A minibinder against a Streptomyces FAS1-like dehydratase domain

The binder covered a surface of the Streptomyces FAS1-like dehydratase domain-containing protein where two helices lie beside an exposed strand. One binder helix rested on a hydrophobic patch rimmed with charged side chains, while a short binder strand paired with the target's. Structures and binding effects alike were computed, not measured.

Target sequence: MAADRPSAGHVYPPTEIYEVSRAKIREFAEAIGAGSPAHVDPAAAEELGHAEVIAPATFPFLVVHRVSSRILNGPEWGLADASPVHTAQRIRPSRPVRAGDRLAVTLHVESVRRLAGRDVVQMRGEVRTEDGEHVVDTFMTFTAGGPDERKTG

Starting binder, 93 residues: QELREIEFRFPNLRVRPDGSLDVSGLSEEEREQLFEFYVALLFGSAESLVRNGIVTREQADTALEAARALAGRPVSEARRIDELERLARHFAR

Co-folded model of the target and the binder:
């Protein structure tokens, strides 16, 4: 039901804690073909100056999408039938995600616009530890609905 | 491994009538970036579905293992990206 769609400036409450494991980091790194030993070997991570195994740079999208996926496909946004397309993404880290991190996500609606018959939504996923330390911001731009882009070359 | 702001853009990404992604307009680098992003989405969706009791951990792990089997294929292979997108859509429902 699109009538109740949030506006720009809306901020969702911080989510429940997601605990980052070495196993999940390894699984993700393998799935994306990221071969740095710092993703699997604590000694290799220590040589690079990290206290623990670090996640690949894109891992924060996993953490944010864990909580945003149901919101975006739910009745508030009305985007489930529109097959949203992610057109731009950005990561702004303060530090790498590490195994053992206990993370909460705060979702911010940065903009909501209707352009050329398409819905264009930009969201920011603010990722902090349970103690409040900023780890990373993610930014995701979605487009949905509207004219078929293939009609205009 | 330098900490930097990273930006991915897919201006030529299109959706086919059946809902699948058309990546033919993307460069090889863009396809690699899209694959990596969709793997992150798939993992996040799986965690959400397990957390909410919709699938078991075993079911989620089976799907994620299928995504890992794709990692060894050339990044320019359009079928690899189509298969990952299909898995991600399965979990997004």
């Amino acid at each position: 039901m699109a009538a109740d769609r949030p506006s720009a400036g809306h901020v969702y409450p911080p989510t429940e804690i997601y605990e980052v494991s070495r196993a999940k980091i390894r699984e993700f790194a393998e799935a994306i073909g990221a071969g740095s030993p710092a993703h699997v070997d604590p000694a290799a991570a220590e040589e690079l100056g990290h206290a623990e195994v670090i996640a690949p740079a894109t891992f924060p999208f996993l953490v944010v999408h864990r909580v945003s996926s149901r919101i975006l496909n739910g009745p508030e946004w009305g985007l489930a039938d529109a097959s949203p397309v992610h057109t731009a993404q950005r990561i702004r880290p303060s530090r790498p995600v590490r195994a053992g991190d206990r993370l909460a996500v705060t979702l911010h609606v940065e903009s909501v616009r209707r352009l050329a018959g398409r819905d264009v939504v930009q969201m920011r996923g603010e990722v902090r530890t349970e103690d409040g330390e900023h780890v990373v911001d993610t930014f995701m731009t979605f487009t949905a609905g509207g004219p078929d882009e293939r009609k205009t070359g | 491994q330098e900490l930097r702001e990273i930006e991915f853009r897919f201006p030529n990404l299109r959706v086919r009538p059946d809902g699948s992604l058309d990546v033919s307009g993307l460069s090889e680098e863009e396809r690699e970036q899209l694959f990596e992003f969709y793997v992150a989405l798939l993992f996040g969706s799986a965690e959400s579905l397990v957390r909410n009791g919709i699938v078991t951990r075993e079911q989620a792990d089976t799907a994620l293992e299928a995504a890992r089997a794709l990692a060894g294929r050339p990044v320019s292979e359009a079928r690899r990206i189509d298969e990952l997108e299909r898995l991600a859509r399965h979990f997004a429902r």

Each variant was built on and compared with the parent, the best design up to that point.

1. With F35L/F43P, predicted binding deteriorated sharply relative to the parent, and no reliable pose emerged. Binder Phe35 had only grazed target Ala31, but Phe43 had lain against the target's Lys24, Glu27, Phe28, Ala31 and Leu62. Proline removes that broad ring and tends to break a helix, making it the likelier culprit.

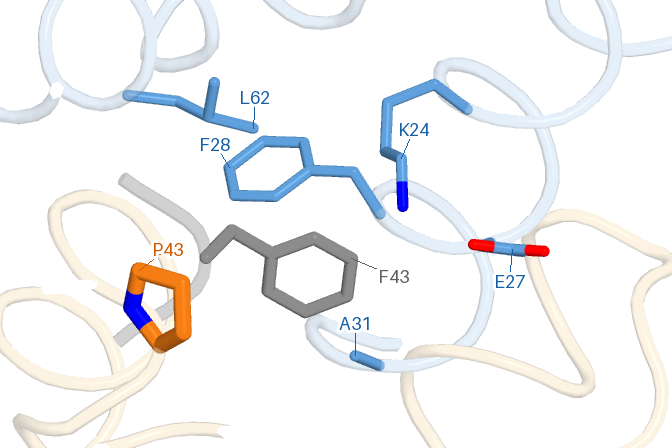
F43P, with the variant laid onto the parent's pose, by target Lys24, Phe28 and Leu62 (old side chain gray, new orange, target residues blue). Only one of the repeated predictions is pictured each time, with dashes for its possible hydrogen bonds; only those that persist from model to model count as bonds in the text.

2. Next came F10L/A40I. Predicted affinity worsened greatly, leaving no dependable complex. Binder Phe10 had made a backbone hydrogen bond to target Thr87, and Ala40 had nestled against the target's Phe28, Phe61 and Leu62. A branched isoleucine may have been too bulky there.

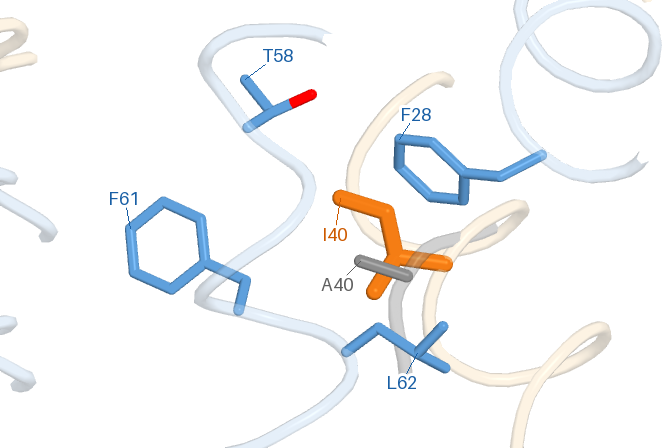
A40I with target Phe28, Thr58, Phe61 and Leu62.

3. In silico, E36K/V39A/R57K lowered affinity severely, and the binder could not be placed with confidence. Its Glu36 had touched target Ile32 and hydrogen-bonded to Thr58, while its Val39 had covered target Phe28, Ala31 and Ile32. Reversing one charge and trimming the neighboring hydrophobe plausibly undermined this patch. Binder Arg57 had had no consistent partner.

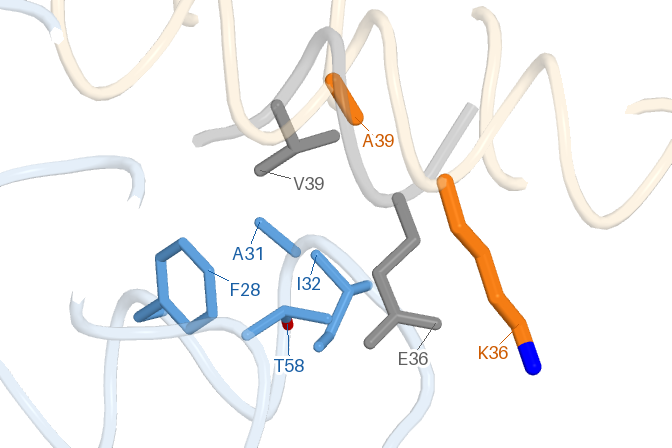
E36K and V39A with target Phe28, Ala31, Ile32 and Thr58.

4. Predicted affinity after L13R/E47L was much reduced, without a credible pose. Binder Leu13 had rested on target Val85, and binder Glu47 had formed a salt bridge with target Lys24 alongside Arg66. The edits put a charge at a hydrophobic contact and a hydrophobe at a charged one; either could have hurt.

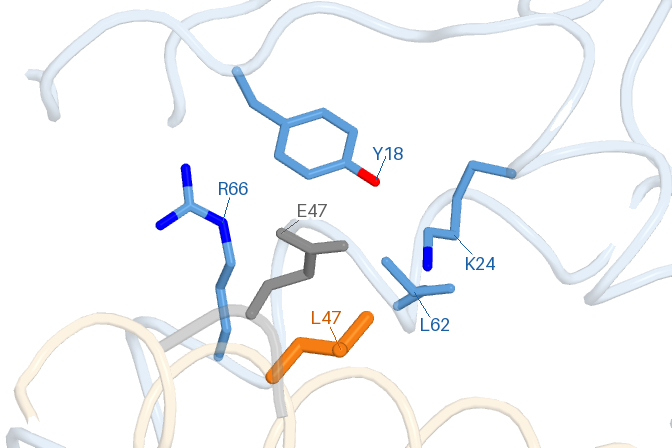
E47L with target Tyr18, Lys24, Leu62 and Arg66.

5. For F10Y/G44A/R51Y, modelled binding deteriorated. Binder Tyr10 leaned on target Thr87 and Gln89 but lacked the backbone bond to Thr87. Binder Ala44 pressed on target Leu62, His65 and Arg66, which glycine had only brushed. Binder Tyr51 found no lasting partner, whereas arginine had paired with target Glu16. The added packing apparently did not repay the lost polar contacts.

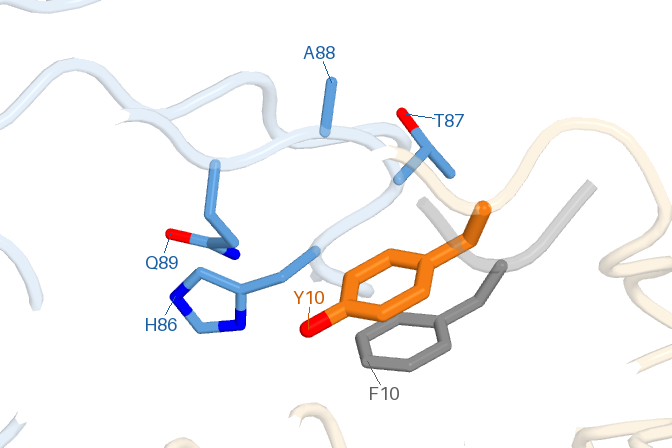
F10Y with target His86, Thr87, Ala88 and Gln89.

6. The next edits were V15I/E36A/G44E. Computed affinity worsened drastically, and the pose became uncertain. Binder Val15 had touched target Val85. Alanine at binder position 36 could not keep the side-chain hydrogen bond to target Thr58, and glutamate at 44 probably crowded target Leu62, His65 and Arg66.

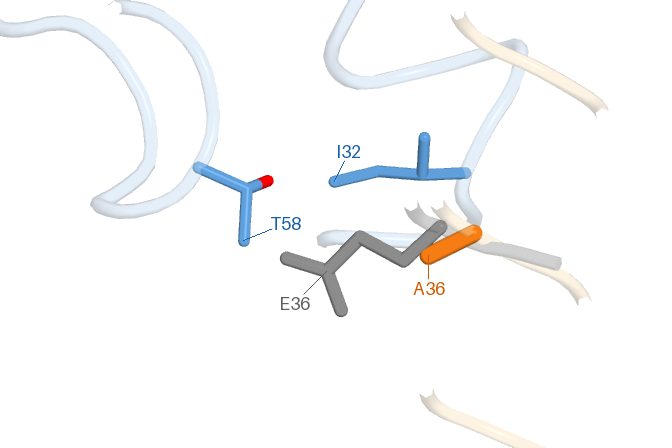
E36A with target Ile32 and Thr58.

7. In silico, F37A/G44E weakened binding greatly, with no trustworthy pose. Binder Phe37 had reached the target's Phe61, His86, Gln89 and Met140, a space alanine would leave largely empty. Since G44E came along again, the loss could not be assigned to the ring alone.

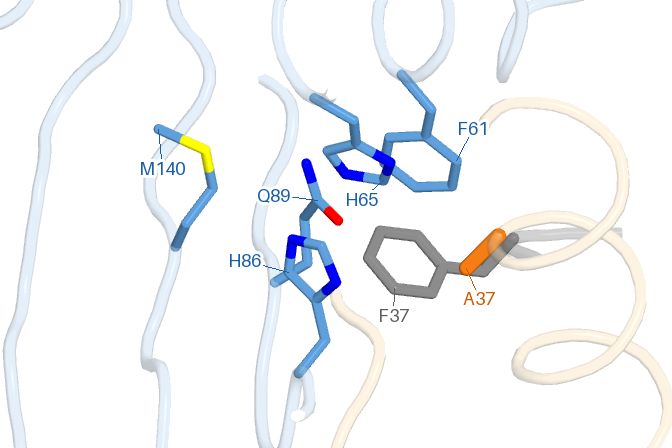
F37A with target Phe61, His65, His86, Gln89 and Met140.

8. Predicted affinity after F37M/L41N/R51E was much improved, and this variant became the parent. Binder Met37 kept the contacts with target Phe61, His86 and Gln89, though not Met140. Where binder Leu41 had merely touched target His65, asparagine also hydrogen-bonded to it and to His86. Binder Arg51 had paired with target Glu16 but sat near the like-charged Arg66; glutamate made a salt bridge with Arg66 instead. Along the strand, binder Ile6 gained target Ala57 and binder Phe8 gained target Phe61, while binder Glu5 left target Arg90. Better polar matching was a reasonable explanation, but no edit was tested alone.

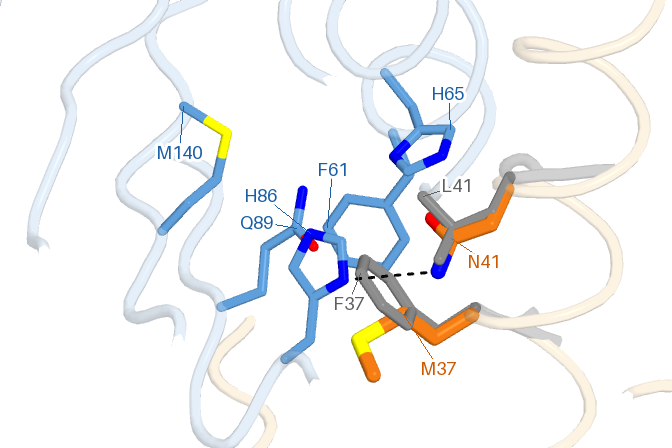
F37M and L41N with target Phe61, His65, His86, Gln89 and Met140.

9. With F8M/A40V, predicted binding fell far below the parent's, and no convincing complex formed. Binder Phe8 had bonded through its backbone to target Gln89 while lying on Thr58 and Phe61. Methionine may have filled that space poorly, and valine again put a branched side chain into binder Ala40's snug site.

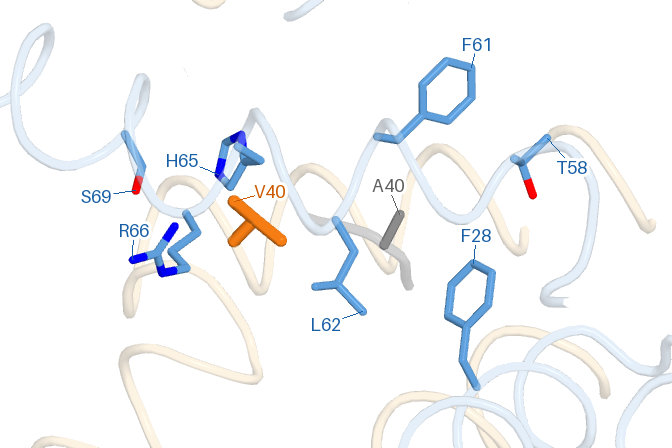
A40V, with the variant laid onto the parent's pose, by target Phe28, Thr58, Phe61 and Leu62.

10. Then came Q1W/L3V/F8L. Predicted affinity worsened. Binder Trp1 found target His39, His50 and Ile54, where glutamine had been unengaged, and binder Val3 traded target Pro96 for Pro93. Binder Leu8 kept the backbone bond to target Gln89 but lost Thr58 and Phe61, suggesting that the aromatic ring mattered. The salt bridge from binder Arg68 to target Glu30 also disappeared.

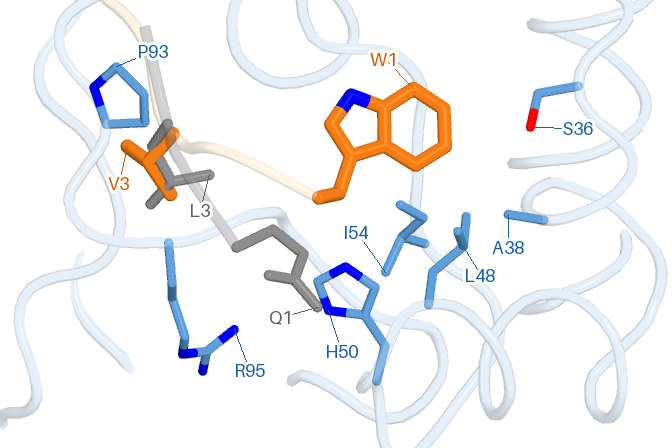
Q1W and L3V, with the parent laid onto the new pose, by target His50, Ile54, Pro93 and Arg95.

11. In silico, E5S/E47P/E51D cut affinity sharply. Binder Ser5 only skimmed target Arg92, on which glutamate had rested. Binder Pro47 gave up target Tyr18, Arg66 and the Lys24 salt bridge, and binder Asp51, perhaps too short, lost Arg66. Nearby, binder Ser45 and Ser48 lost their hydrogen bonds to target His65 and Arg66, as might happen if proline distorted the helix.

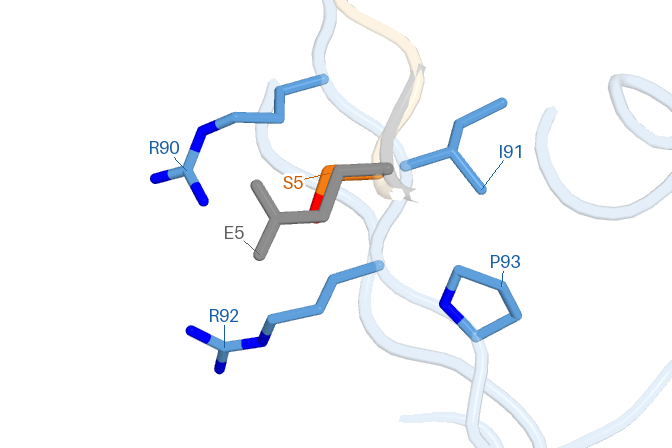
E5S with target Arg90, Ile91, Arg92 and Pro93.

12. Computed affinity after E36G/R57K was greatly reduced. Binder Gly36 lost the hydrogen bond to target Thr58 and hardly reached Ile32. Binder Lys57 escaped arginine's proximity to target Lys24, and binder Glu47 gained bonds to target Tyr18 and Arg66. However, binder Ile6, Phe10 and Ser48 lost, respectively, their contact with target Ala57 and bonds to Thr87 and Arg66. Glycine, which also loosens helices, seemed the more probable cause.

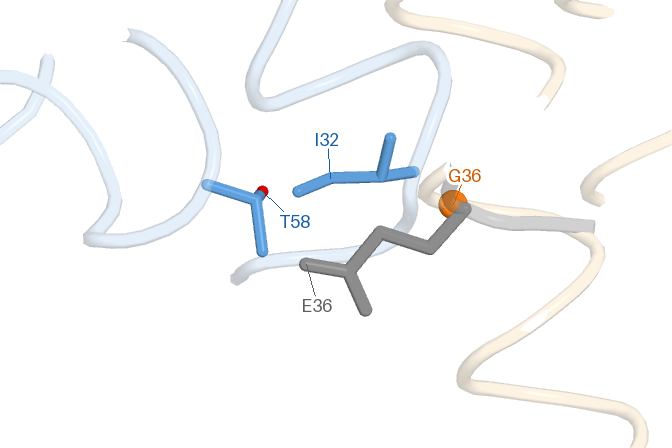
E36G with target Ile32 and Thr58.

13. With F10S/A40F, modelled binding deteriorated steeply, and the pose could not be trusted. Serine removed the binder ring that had lain on target Thr87, while phenylalanine probably overfilled the space against target Phe28, Phe61 and Leu62.

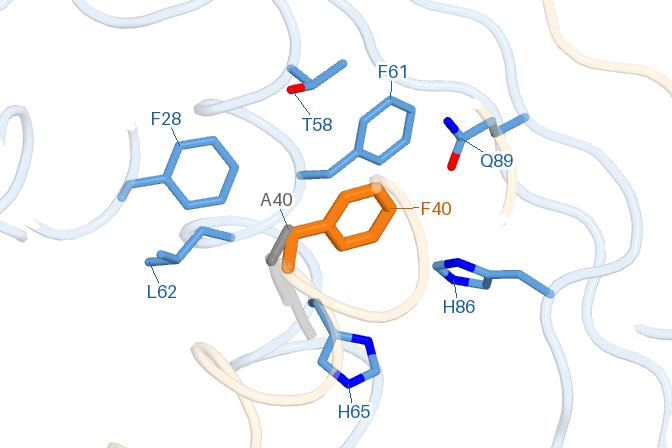
A40F with target Phe28, Thr58, Phe61, Leu62 and His65.

14. The next variant carried E77M/H90R. Predicted affinity improved greatly, and it became the parent. Both positions lay in the binder's third helix, and neither held a steady target contact before or after. The only interface change was the loss of binder Ser48's hydrogen bond to the backbone of target Arg66, so the contacts did not explain the gain.

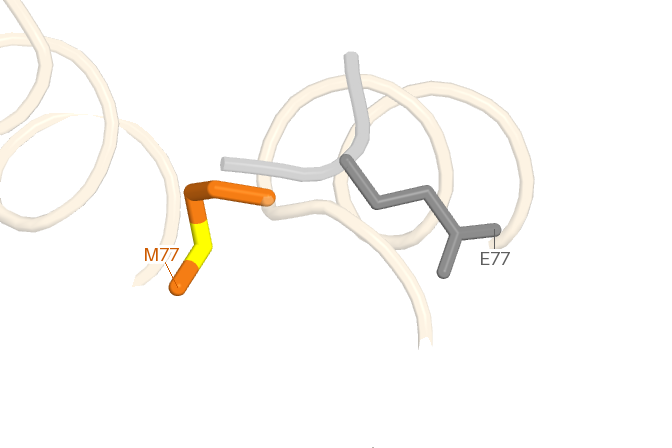
E77M, with no target residue close enough to be drawn.

15. In silico, F8M/E51K/R68K lowered affinity drastically and left no reliable pose. Methionine again replaced binder Phe8's ring, and lysine at 51 put a positive charge where glutamate had paired with target Arg66. Binder Arg68 had lain on target Glu27 and Ala31 and bridged to Glu30; lysine kept its charge but not its broad guanidinium group.

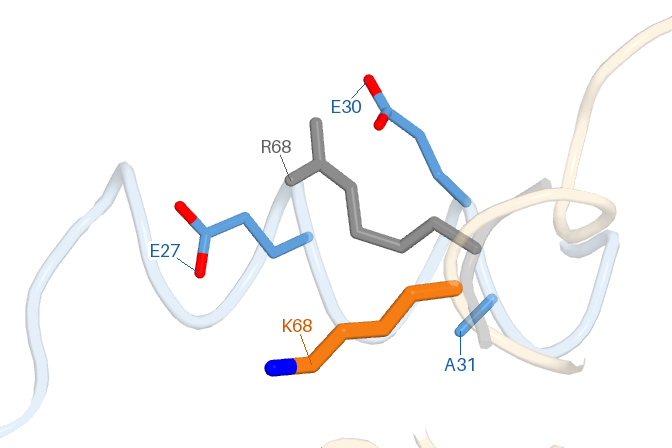
R68K, with the variant laid onto the parent's pose, by target Glu27, Glu30 and Ala31.

16. Predicted affinity after I6L/F10D/N41W was far lower. Binder Leu6 kept its backbone bond to target Ile91 but left Ala57, and binder Asp10 lost the bond to target Thr87. Binder Trp41 covered target His65 and His86 without asparagine's hydrogen bond. Binder Met37 gained target Phe61 and His65, but binder Phe8 shifted from target Thr58 and Phe61 to Gln89, and binder Val39 left target Ala31, suggesting a poorer overall fit.

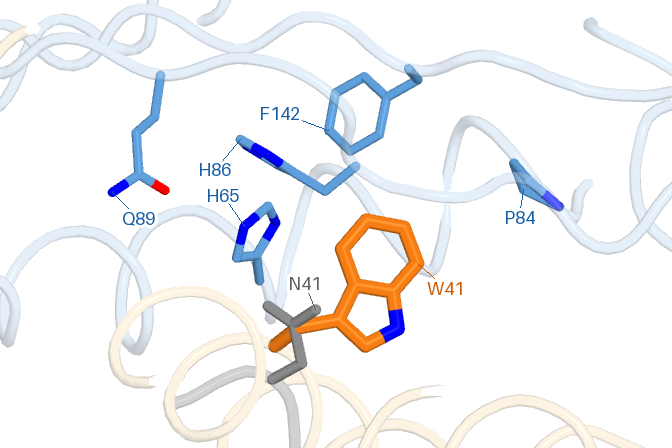
N41W with target His65, Pro84, His86, Gln89 and Phe142.

17. With L3R/A40L, predicted binding deteriorated sharply. Binder Arg3 added a hydrogen bond to the backbone of target Ser94, and binder Leu40 added target Thr58 to alanine's contacts. Yet binder Phe8 lost target Phe61, and binder Val39 lost target Ala31. The larger leucine may have wedged the surfaces apart.

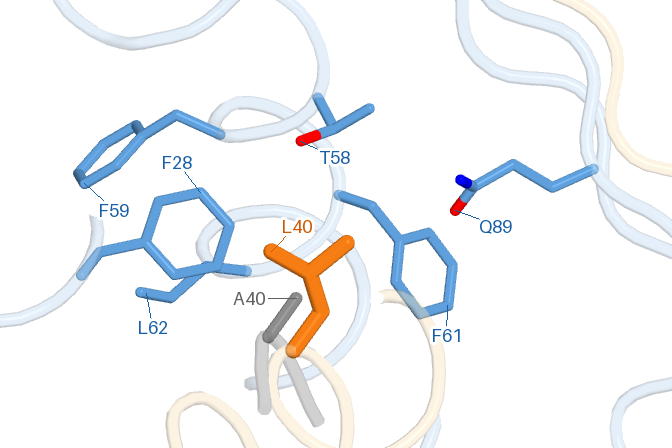
A40L with target Phe28, Thr58, Phe61 and Leu62.

The best design was variant 14, carrying F37M/L41N/R51E/E77M/H90R. It had a confidently modelled interface and was predicted to bind far better than the starting design.

Final binder: QELREIEFRFPNLRVRPDGSLDVSGLSEEEREQLFEMYVANLFGSAESLVENGIVTREQADTALEAARALAGRPVSMARRIDELERLARRFAR

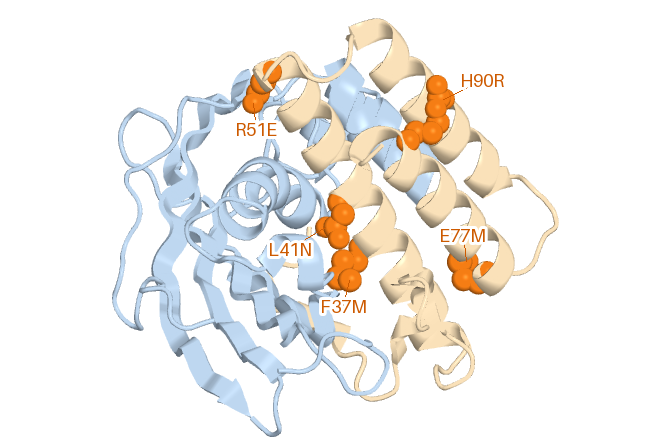
The final complex, target pale blue and binder pale orange, with side chains that differ from the start as orange spheres.

Because edits always came in groups, preferences at single positions remained inferences. The predictions favored a close hydrophobic fit around the target's Phe28, Ile32, Phe61 and Leu62, supplied by binder Val39, Phe43 and a small Ala40, with methionine at 37 and glycine retained at 44. Every variant that enlarged position 40 or 44 fared worse. Along the target's strand, they favored backbone pairing of binder Ile6, Phe8 and Phe10 with target Ile91, Gln89 and Thr87, with both phenylalanines kept.

At the rim, the predictions favored matched polar partners: binder Glu36 for target Thr58, binder Asn41 for target His65, binder Glu47 and Glu51 for the basic patch around target Lys24 and Arg66, and binder Arg68 for target Glu30. Binder Met77 and Arg90 were favored as a pair, for no reason visible at the interface. The changes to avoid were proline in the contact helix, positive charge facing target Arg66, shortened rim glutamates, and bulk that added local contacts while unseating its neighbors.